# Fitting a nanobody to the helical face of a DUF1311 protein

The site on this DUF1311 domain-containing protein from Undibacterium poses a mixed chemical problem. Its helices present oily side chains among acids, bases and amides, so a binder has to cover hydrophobic surface without stranding polar groups. All structures here were computed, and each verdict on binding is a prediction drawn from a modeled interface.

The target: MKKSLLFKYLATGIFALSASMSWAAQSAAVCTNTKDNAELMECLNEQINLRAAKLRKYLAAARKLEKMAGGTDKELVETQKIWTKYSDQHCEYVFRREPGTSRYRYSAECQIRMLDDRIYEIWVDYLAYYDERNPLLPNPKK

The starting nanobody: DVQLVESGGGLVQPGGSLRLSCAASESSFIFFSIAWYRQGPGEQRELVAVIFISSGTYYADSVKGRFTISRDNAKNMVYLLMSNLRPEDTAVYYCNRFFRGPWGQGTQVTVSS

Structure prediction before any mutation:
């Protein structure tokens, strides 16, 4: 029994490492074909704006569902305010801690990650359970 | 959504000073980092200064020591005090939430003798 448990943990550990490498490579694949820092800044701002618009769309749908049948969206609105403060403060620190010219890129990529994760959280917790066969909005990770 | 309106641009002589204002439409503004950008004639837009929600600041090397960004959360205002202005500071200046568009009309600053 002890040897079989140890073997399972070793196999799981190996697979987890492989998955981590694949995930990191995928998340770094925006704005890679820009010629200078000004073009990179505009590209990253556009990528963030697209995601911010998508988050607004998903939040609007979630707020509408929360208000159905005499409900309220007050808790969703409050958690979104807290999330906004957290994400800005976290990505601000990513910017401030970086001493080099890559600080804008790293902080913008931080914002992109925060937005993508938040869109998915809103979808999972508010939208996916409404109608499992026909959700109001698509899974943002597909 | 936060709407931001730039004002305070104008014509000034080299070595002069100007204060730009960025007015926010709602009090949730205190939860945002605000940036000033500029775009000169025939140039790409560049980051000038940032004021973070922590009230920490960042300045581009080209303006460090000459420009000061500040915020007044009670008035929902961000300011850019520009001192010792040079002809190369001539641009349309935009304020926005850091990393965000869409861009407003901006405010024109012209430094000319």

Numbering runs sequentially along each chain, not by an antibody scheme. Mutated residues always belong to the nanobody, and their partners to the target. Each round began from the parent, the best design so far, which stayed in place unless a replacement is noted.

## The aromatic contacts of CDR2 and CDR3

Round 1 combined Phe52Tyr, Ile53Val, Phe98Leu and Phe99Leu. In CDR2, Phe52 had rested on Glu92, Phe95 and Arg96, and Ile53 on Asp88 and Gln89. In CDR3, Phe98 had touched Phe95 and Tyr104, and Phe99 had lain against Ile48, Tyr104, Ser107, Ala108 and Gln111. The predicted effect was strongly negative, with no reliable pose. Leucine may cover too little surface, but no mutation could be singled out.

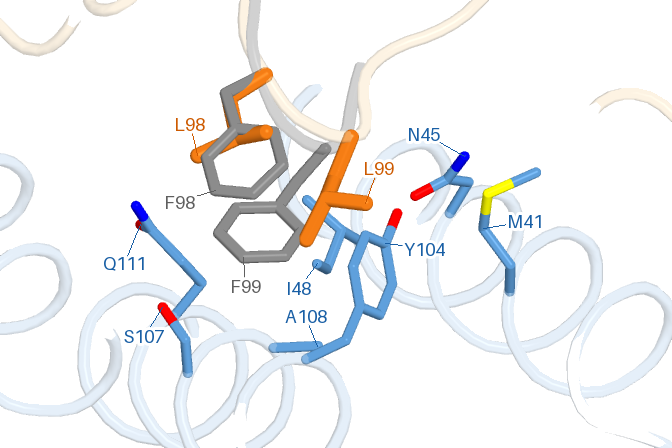
Phe98Leu and Phe99Leu overlaid on the parent's pose near target Ile48 and Tyr104, with old side chains gray, new ones orange and target residues blue. Throughout, dashed lines are the polar contacts of just the one model drawn; a bond that most other predictions lack is treated as absent in the text.

Round 2 tried Arg100Tyr in CDR3, where arginine only grazed Ile48, Asn49, Ala52 and Leu115. By the model, the variant was far more likely to bind, and it became the parent. Tyrosine packed against Ile48, Ala52, Gln111 and Leu115 and hydrogen-bonded to Gln111, while the nanobody's Ser33 gained a backbone hydrogen bond to Asp88. A ring probably suits this mostly nonpolar patch better than a flexible, charged chain.

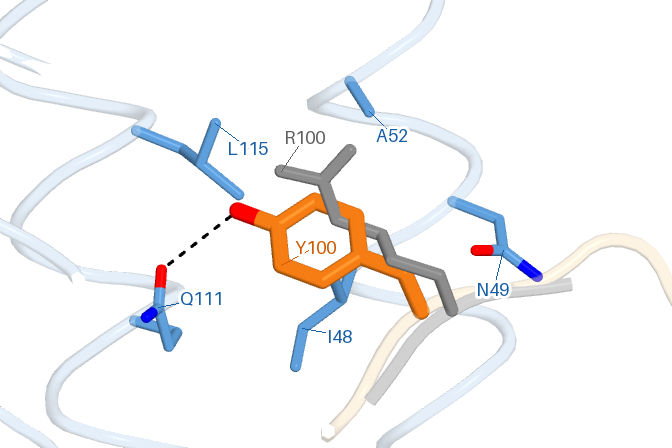
Arg100Tyr beside target Ile48, Ala52, Gln111 and Leu115.

In round 3, Tyr58Ile replaced a CDR2 ring lying on Phe95 and Arg103. The predicted effect was negative. Isoleucine touched Phe95 and Tyr104 but not Arg103, and framework contacts with Ala38 and Met41 disappeared. A purely hydrocarbon side chain may be a poor neighbor for that arginine.

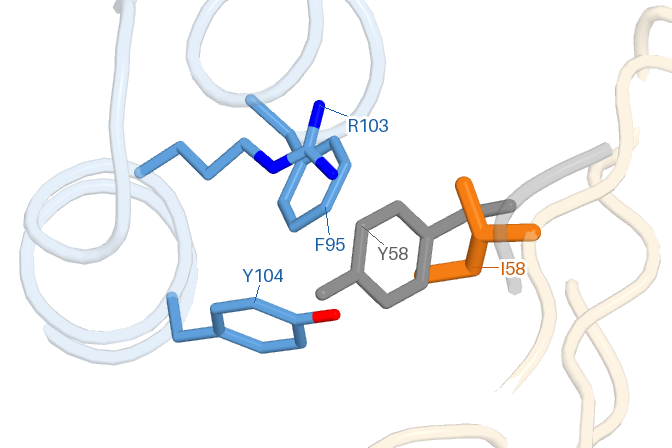
Tyr58Ile with target Phe95, Arg103 and Tyr104.

Round 4 made Pro102Asn at a CDR3 position that just brushed Asn49. The predicted effect was neutral. Asparagine remained equally peripheral. Elsewhere, the nanobody's Asp1 gained a salt bridge to target Arg56, and its Tyr100 lost packing on Gln111.

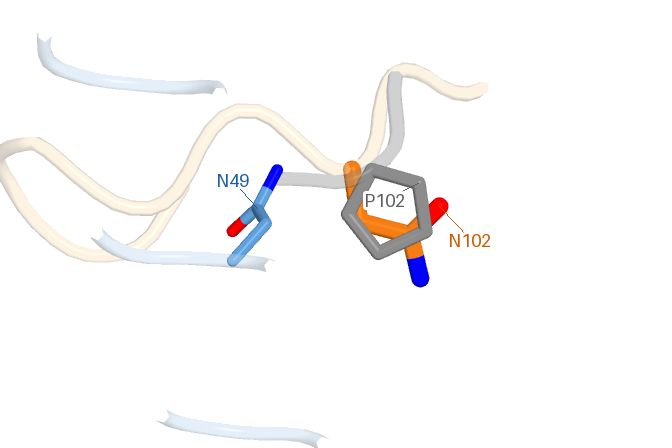
Pro102Asn near target Asn49.

Next door, round 5's Gly101Pro altered a residue whose backbone hydrogen-bonded to Asn49. Binding became much less likely in the model, which found no convincing pose. Proline restricts the backbone and lacks an amide hydrogen, and either feature could have disrupted this contact.

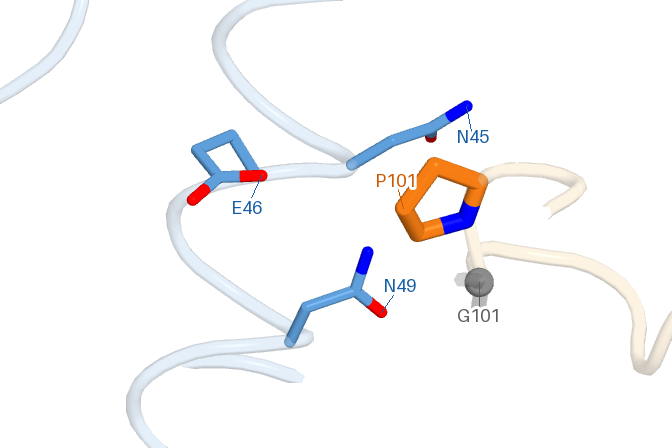
Gly101Pro overlaid on the parent's pose near target Asn45, Glu46 and Asn49.

## Asp88 and the neighboring CDR3 rings

Round 6 introduced Ile53Lys. Isoleucine had packed on Asp88 and Gln89, with a backbone hydrogen bond to Glu92. The predicted effect was sharply negative, and the complex lacked a dependable pose. Despite the nearby acids, a long cation may fit badly here, close to the target's Lys85.

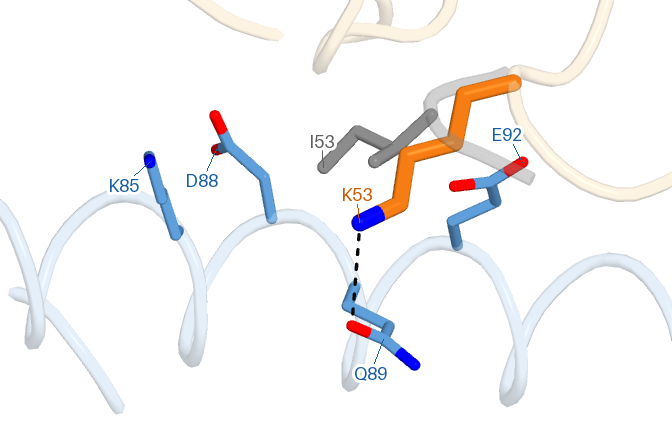
Ile53Lys among target Lys85, Asp88, Gln89 and Glu92.

Round 7, Arg97Ile, changed the CDR3 residue that formed a salt bridge with Asp88. The model judged this variant far less likely to bind and could not place it confidently. Isoleucine presumably left the carboxylate short of a partner.

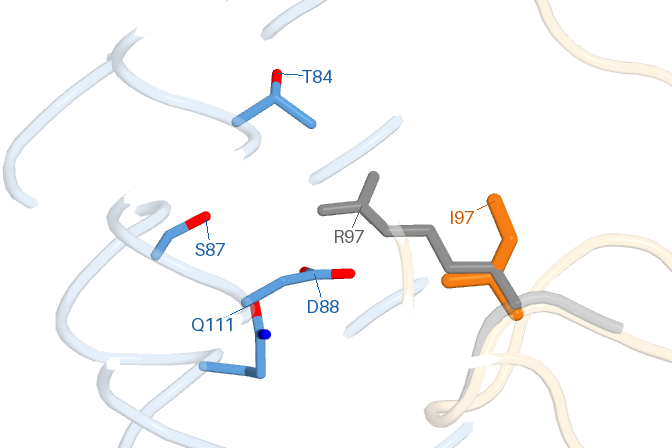
Arg97Ile overlaid on the parent's pose near target Ser87 and Asp88.

Round 8 tested the same salt bridge with Arg97Lys. The predicted effect was heavily negative, again without a trustworthy pose. Positive charge alone was apparently insufficient: arginine's longer reach and flat guanidinium group, which can donate several hydrogen bonds, may be what Asp88 requires.

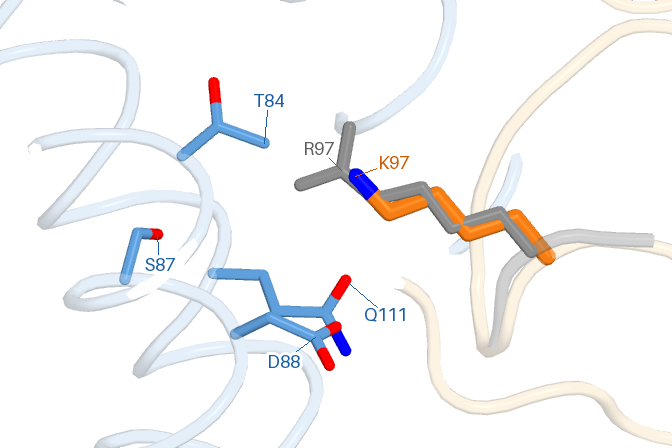
Arg97Lys near target Ser87, Asp88 and Gln111.

With Tyr100Thr, round 9 exchanged the ring that covered Ile48, Ala52 and Leu115 and hydrogen-bonded to Gln111. The modeled likelihood of binding fell steeply, and no firm pose emerged. Threonine retains a hydroxyl but is probably too short to span the patch.

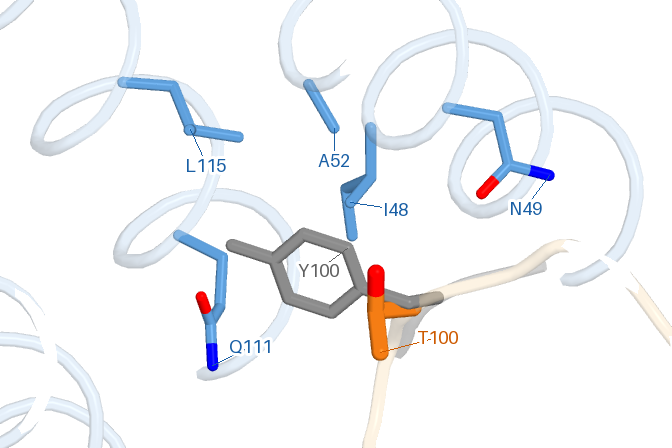
Tyr100Thr with target Ile48, Ala52, Gln111 and Leu115.

Round 10's Phe99Tyr added a hydroxyl to the ring contacting Ile48, Tyr104, Ser107, Ala108 and Gln111. The variant was about as likely to bind as the parent, by the model. Tyrosine kept those contacts and hydrogen-bonded to Ser107. That gain was perhaps offset in CDR2, where Phe52 lost Arg96 and Ile53 lost its bond to Glu92.

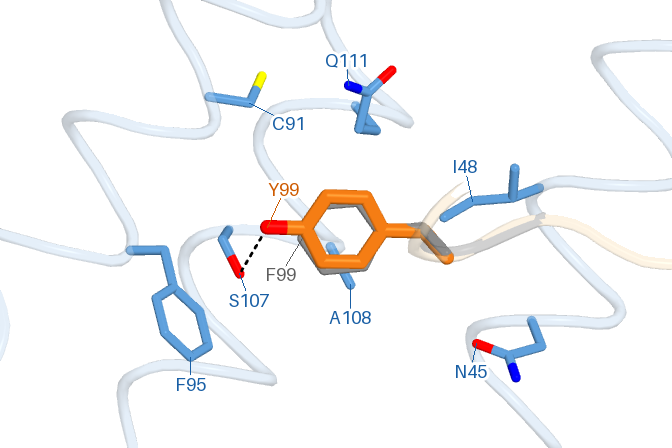
Phe99Tyr beside target Ile48, Ser107, Ala108 and Gln111.

Round 11 brought Ser33Asn to CDR1, where serine had a backbone hydrogen bond to Asp88. The predicted effect was positive, making this the new parent. Asparagine preserved that bond, added another to the backbone of Asp88 and packed against the residue, although the nanobody's Ile53 lost its bond to Glu92. The slightly longer amide seems to reach polar atoms that serine could not.

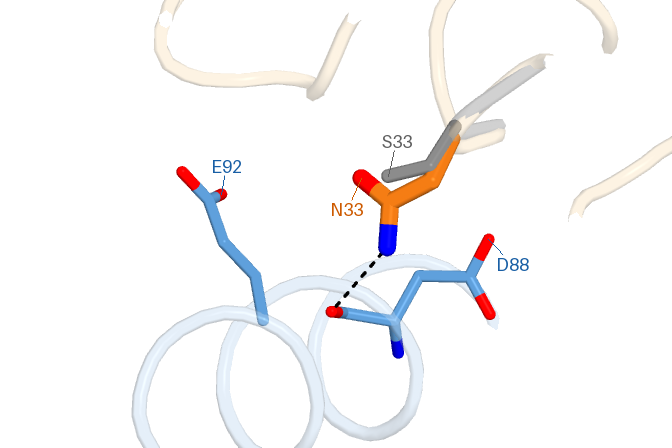
Ser33Asn with target Asp88 and Glu92.

## Across the three loops

Round 12 joined Asn33Gly, Phe52Trp, Tyr100Phe and Gly101Tyr. The original residues had respectively engaged Asp88, the Glu92–Phe95 pair, the patch around Gln111, and Asn49. The model made binding far less likely and offered no credible pose. Lost hydrogen bonds or added bulk could each have been responsible.

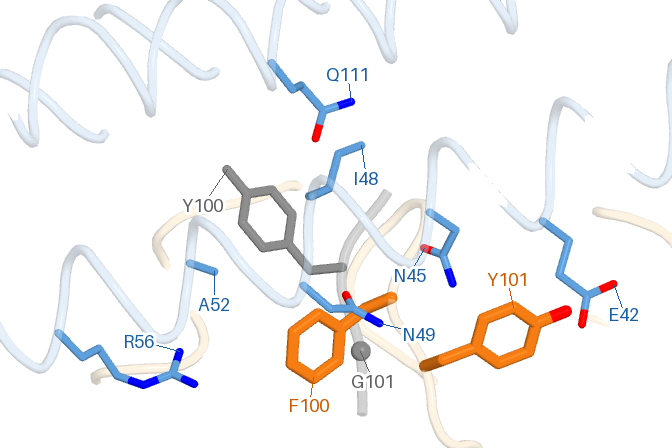
Tyr100Phe and Gly101Tyr near target Ile48, Asn49 and Gln111.

Round 13 comprised Phe31Leu, Ser54Ala, Phe98Leu and Phe99Leu. Phe31 had lain on Lys81 and Lys85, Ser54 had hydrogen-bonded to Glu92, and the CDR3 rings had covered the surface around Tyr104. A large negative effect was predicted, with the pose unresolved. The leucine pair shared with round 1 was a suspect, but it was never tested alone.

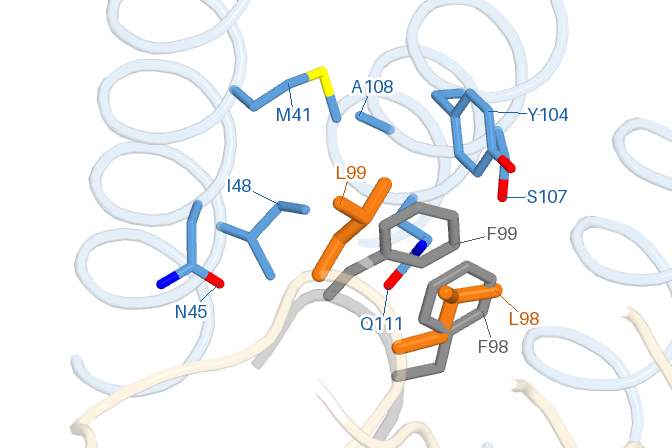
Phe98Leu and Phe99Leu near target Ile48, Tyr104 and Ala108.

Round 14 applied Phe52Leu, Phe98Val, Tyr100Phe and Gly101Arg. Both phenylalanines had touched Phe95, while Tyr100 had bonded to Gln111 and Gly101 to Asn49. This design was much less likely to bind, by the model, and its placement was uncertain. Thinner packing around Phe95 was one plausible cause among several.

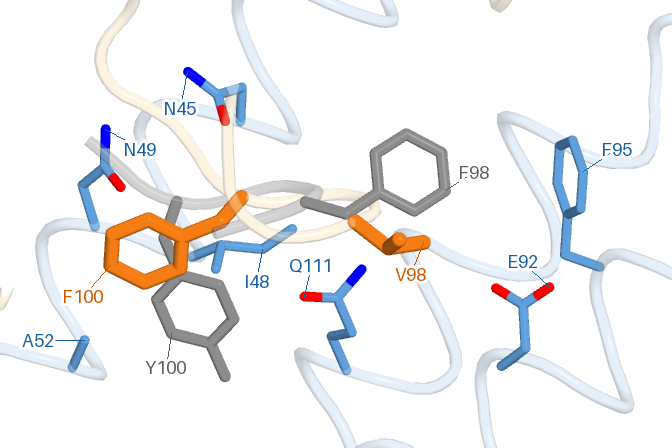
Tyr100Phe and Phe98Val with target Ile48, Phe95 and Gln111.

Round 15 made Ser28Val at a CDR1 position with no lasting target contact. The prediction hardly moved. Valine only skimmed Lys81 and Thr84, probably too lightly to matter. The nanobody's Tyr58 picked up contacts with Tyr104, while its Tyr37 lost Met41 and its Phe99 lost Gln111.

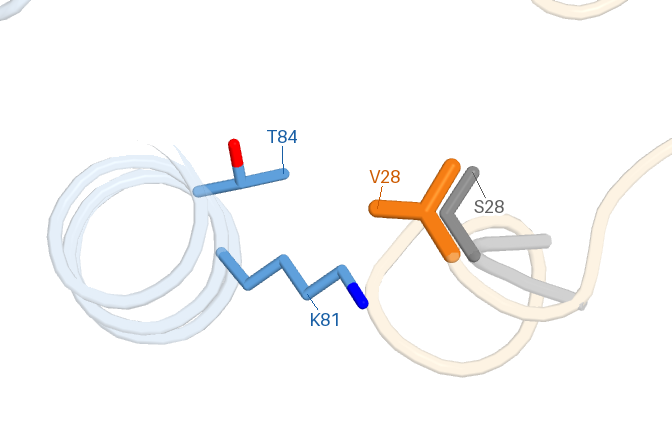
Ser28Val near target Lys81 and Thr84.

Round 16 grouped Ile30Gly, Phe32Met, Ile53Val and Phe99Tyr. Ile30 had no steady partner, Phe32 touched Thr84, Ile53 touched Asp88 and Gln89, and Phe99 sat between Ile48 and Tyr104. Overall, the predicted effect was neutral. Gly30 stayed uninvolved, Met32 kept Thr84, and Val53 met Lys85 and Gln89. Tyr99 reached Met41 and hydrogen-bonded to the backbone of Tyr104, but lost Gln111. These positions seemed to tolerate modest changes, though opposing effects could have canceled.

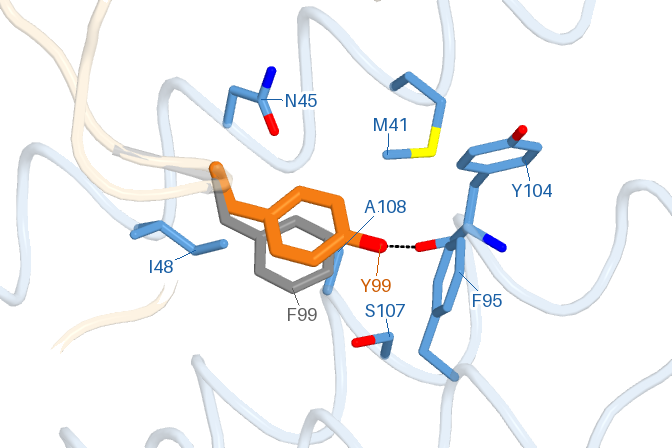
Phe99Tyr among target Met41, Ile48, Tyr104 and Ser107.

Round 17 put Phe32Met and Ile53Val together with Gly56Arg and Tyr58Asp. Phe32 and Ile53 had the partners just described, Gly56 had no regular contact, and Tyr58 lay on Phe95. By the model, this variant was more likely to bind, and it took over as parent.

Met32 retained Thr84, and Val53 packed on Lys85. The nanobody's new Arg56 formed a salt bridge with Glu92 and packed against Arg96 despite their like charges. Asp58 kept Phe95, formed a salt bridge with Arg103 and hydrogen-bonded to Tyr104. Framework contacts with Ala38, Met41 and Glu42 were lost. The new charge pairs are an attractive explanation, since the other two mutations also appeared in neutral round 16, but neither was isolated.

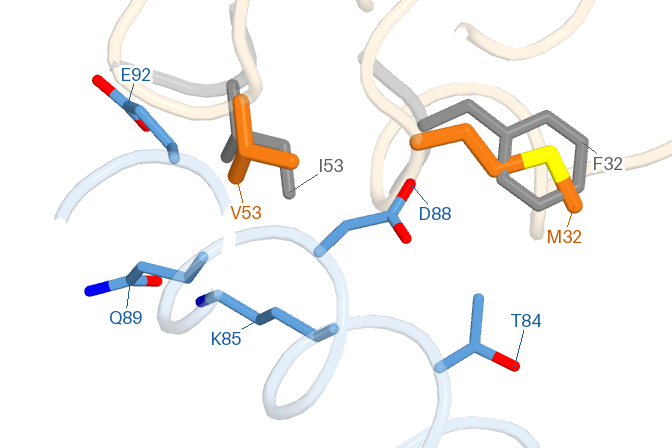
Ile53Val and Phe32Met near target Thr84, Lys85 and Gln89.

Round 18 combined Asn33Phe, Val53Pro, Arg97His and Phe98Glu. Asn33 and Arg97 had held Asp88, Val53 had touched Lys85, and Phe98 had packed on Phe95 and Tyr104. The predicted effect was severely negative, leaving no reliable pose. Replacing two partners of Asp88 and putting an acid against aromatic rings could both have contributed.

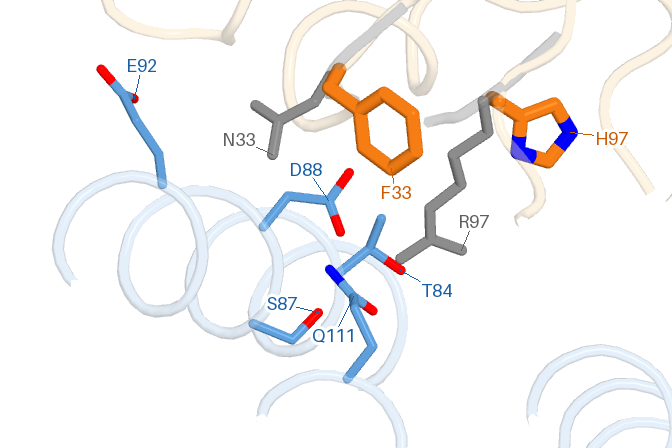
Asn33Phe and Arg97His overlaid on the parent's pose near target Asp88 and Glu92.

## What this surface asks of a binder

The best design came from round 17 and carried Phe32Met, Ser33Asn, Ile53Val, Gly56Arg, Tyr58Asp and Arg100Tyr. Its modeled interface was confident, and it was predicted to be far more likely to bind than the starting nanobody.

Its sequence: DVQLVESGGGLVQPGGSLRLSCAASESSFIFMNIAWYRQGPGEQRELVAVIFVSSRTDYADSVKGRFTISRDNAKNMVYLLMSNLRPEDTAVYYCNRFFYGPWGQGTQVTVSS

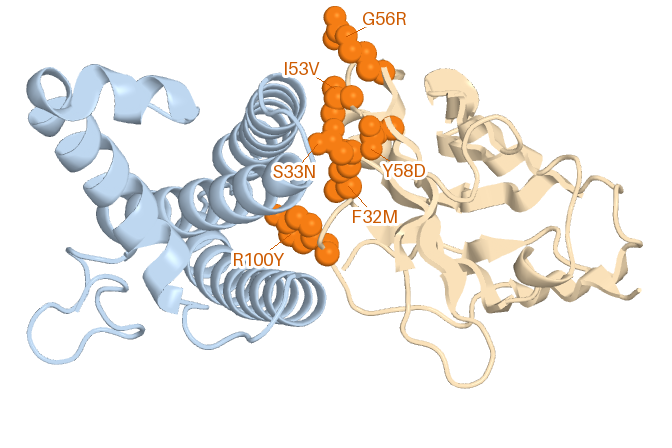
The final complex, with the target pale blue, the nanobody pale orange and side chains that differ from the start as orange spheres.

The predictions favor a CDR3 with arginine at 97 for target Asp88, tyrosine at 100 over Ile48, Ala52, Gln111 and Leu115, and glycine at 101 beside Asn49. Position 99 accepted phenylalanine or tyrosine. Rings at 52 and 98 against target Phe95 look worth keeping, though they were changed only in combinations.

Around that core, the model favors asparagine at 33 for Asp88 and a compact hydrophobic residue at 53. More tentatively, it favors arginine at 56 and aspartate at 58, facing target Glu92 and Arg103. The predictions argue against lysine or isoleucine at 97, threonine or arginine at 100, proline at 101, lysine at 53 and isoleucine at 58.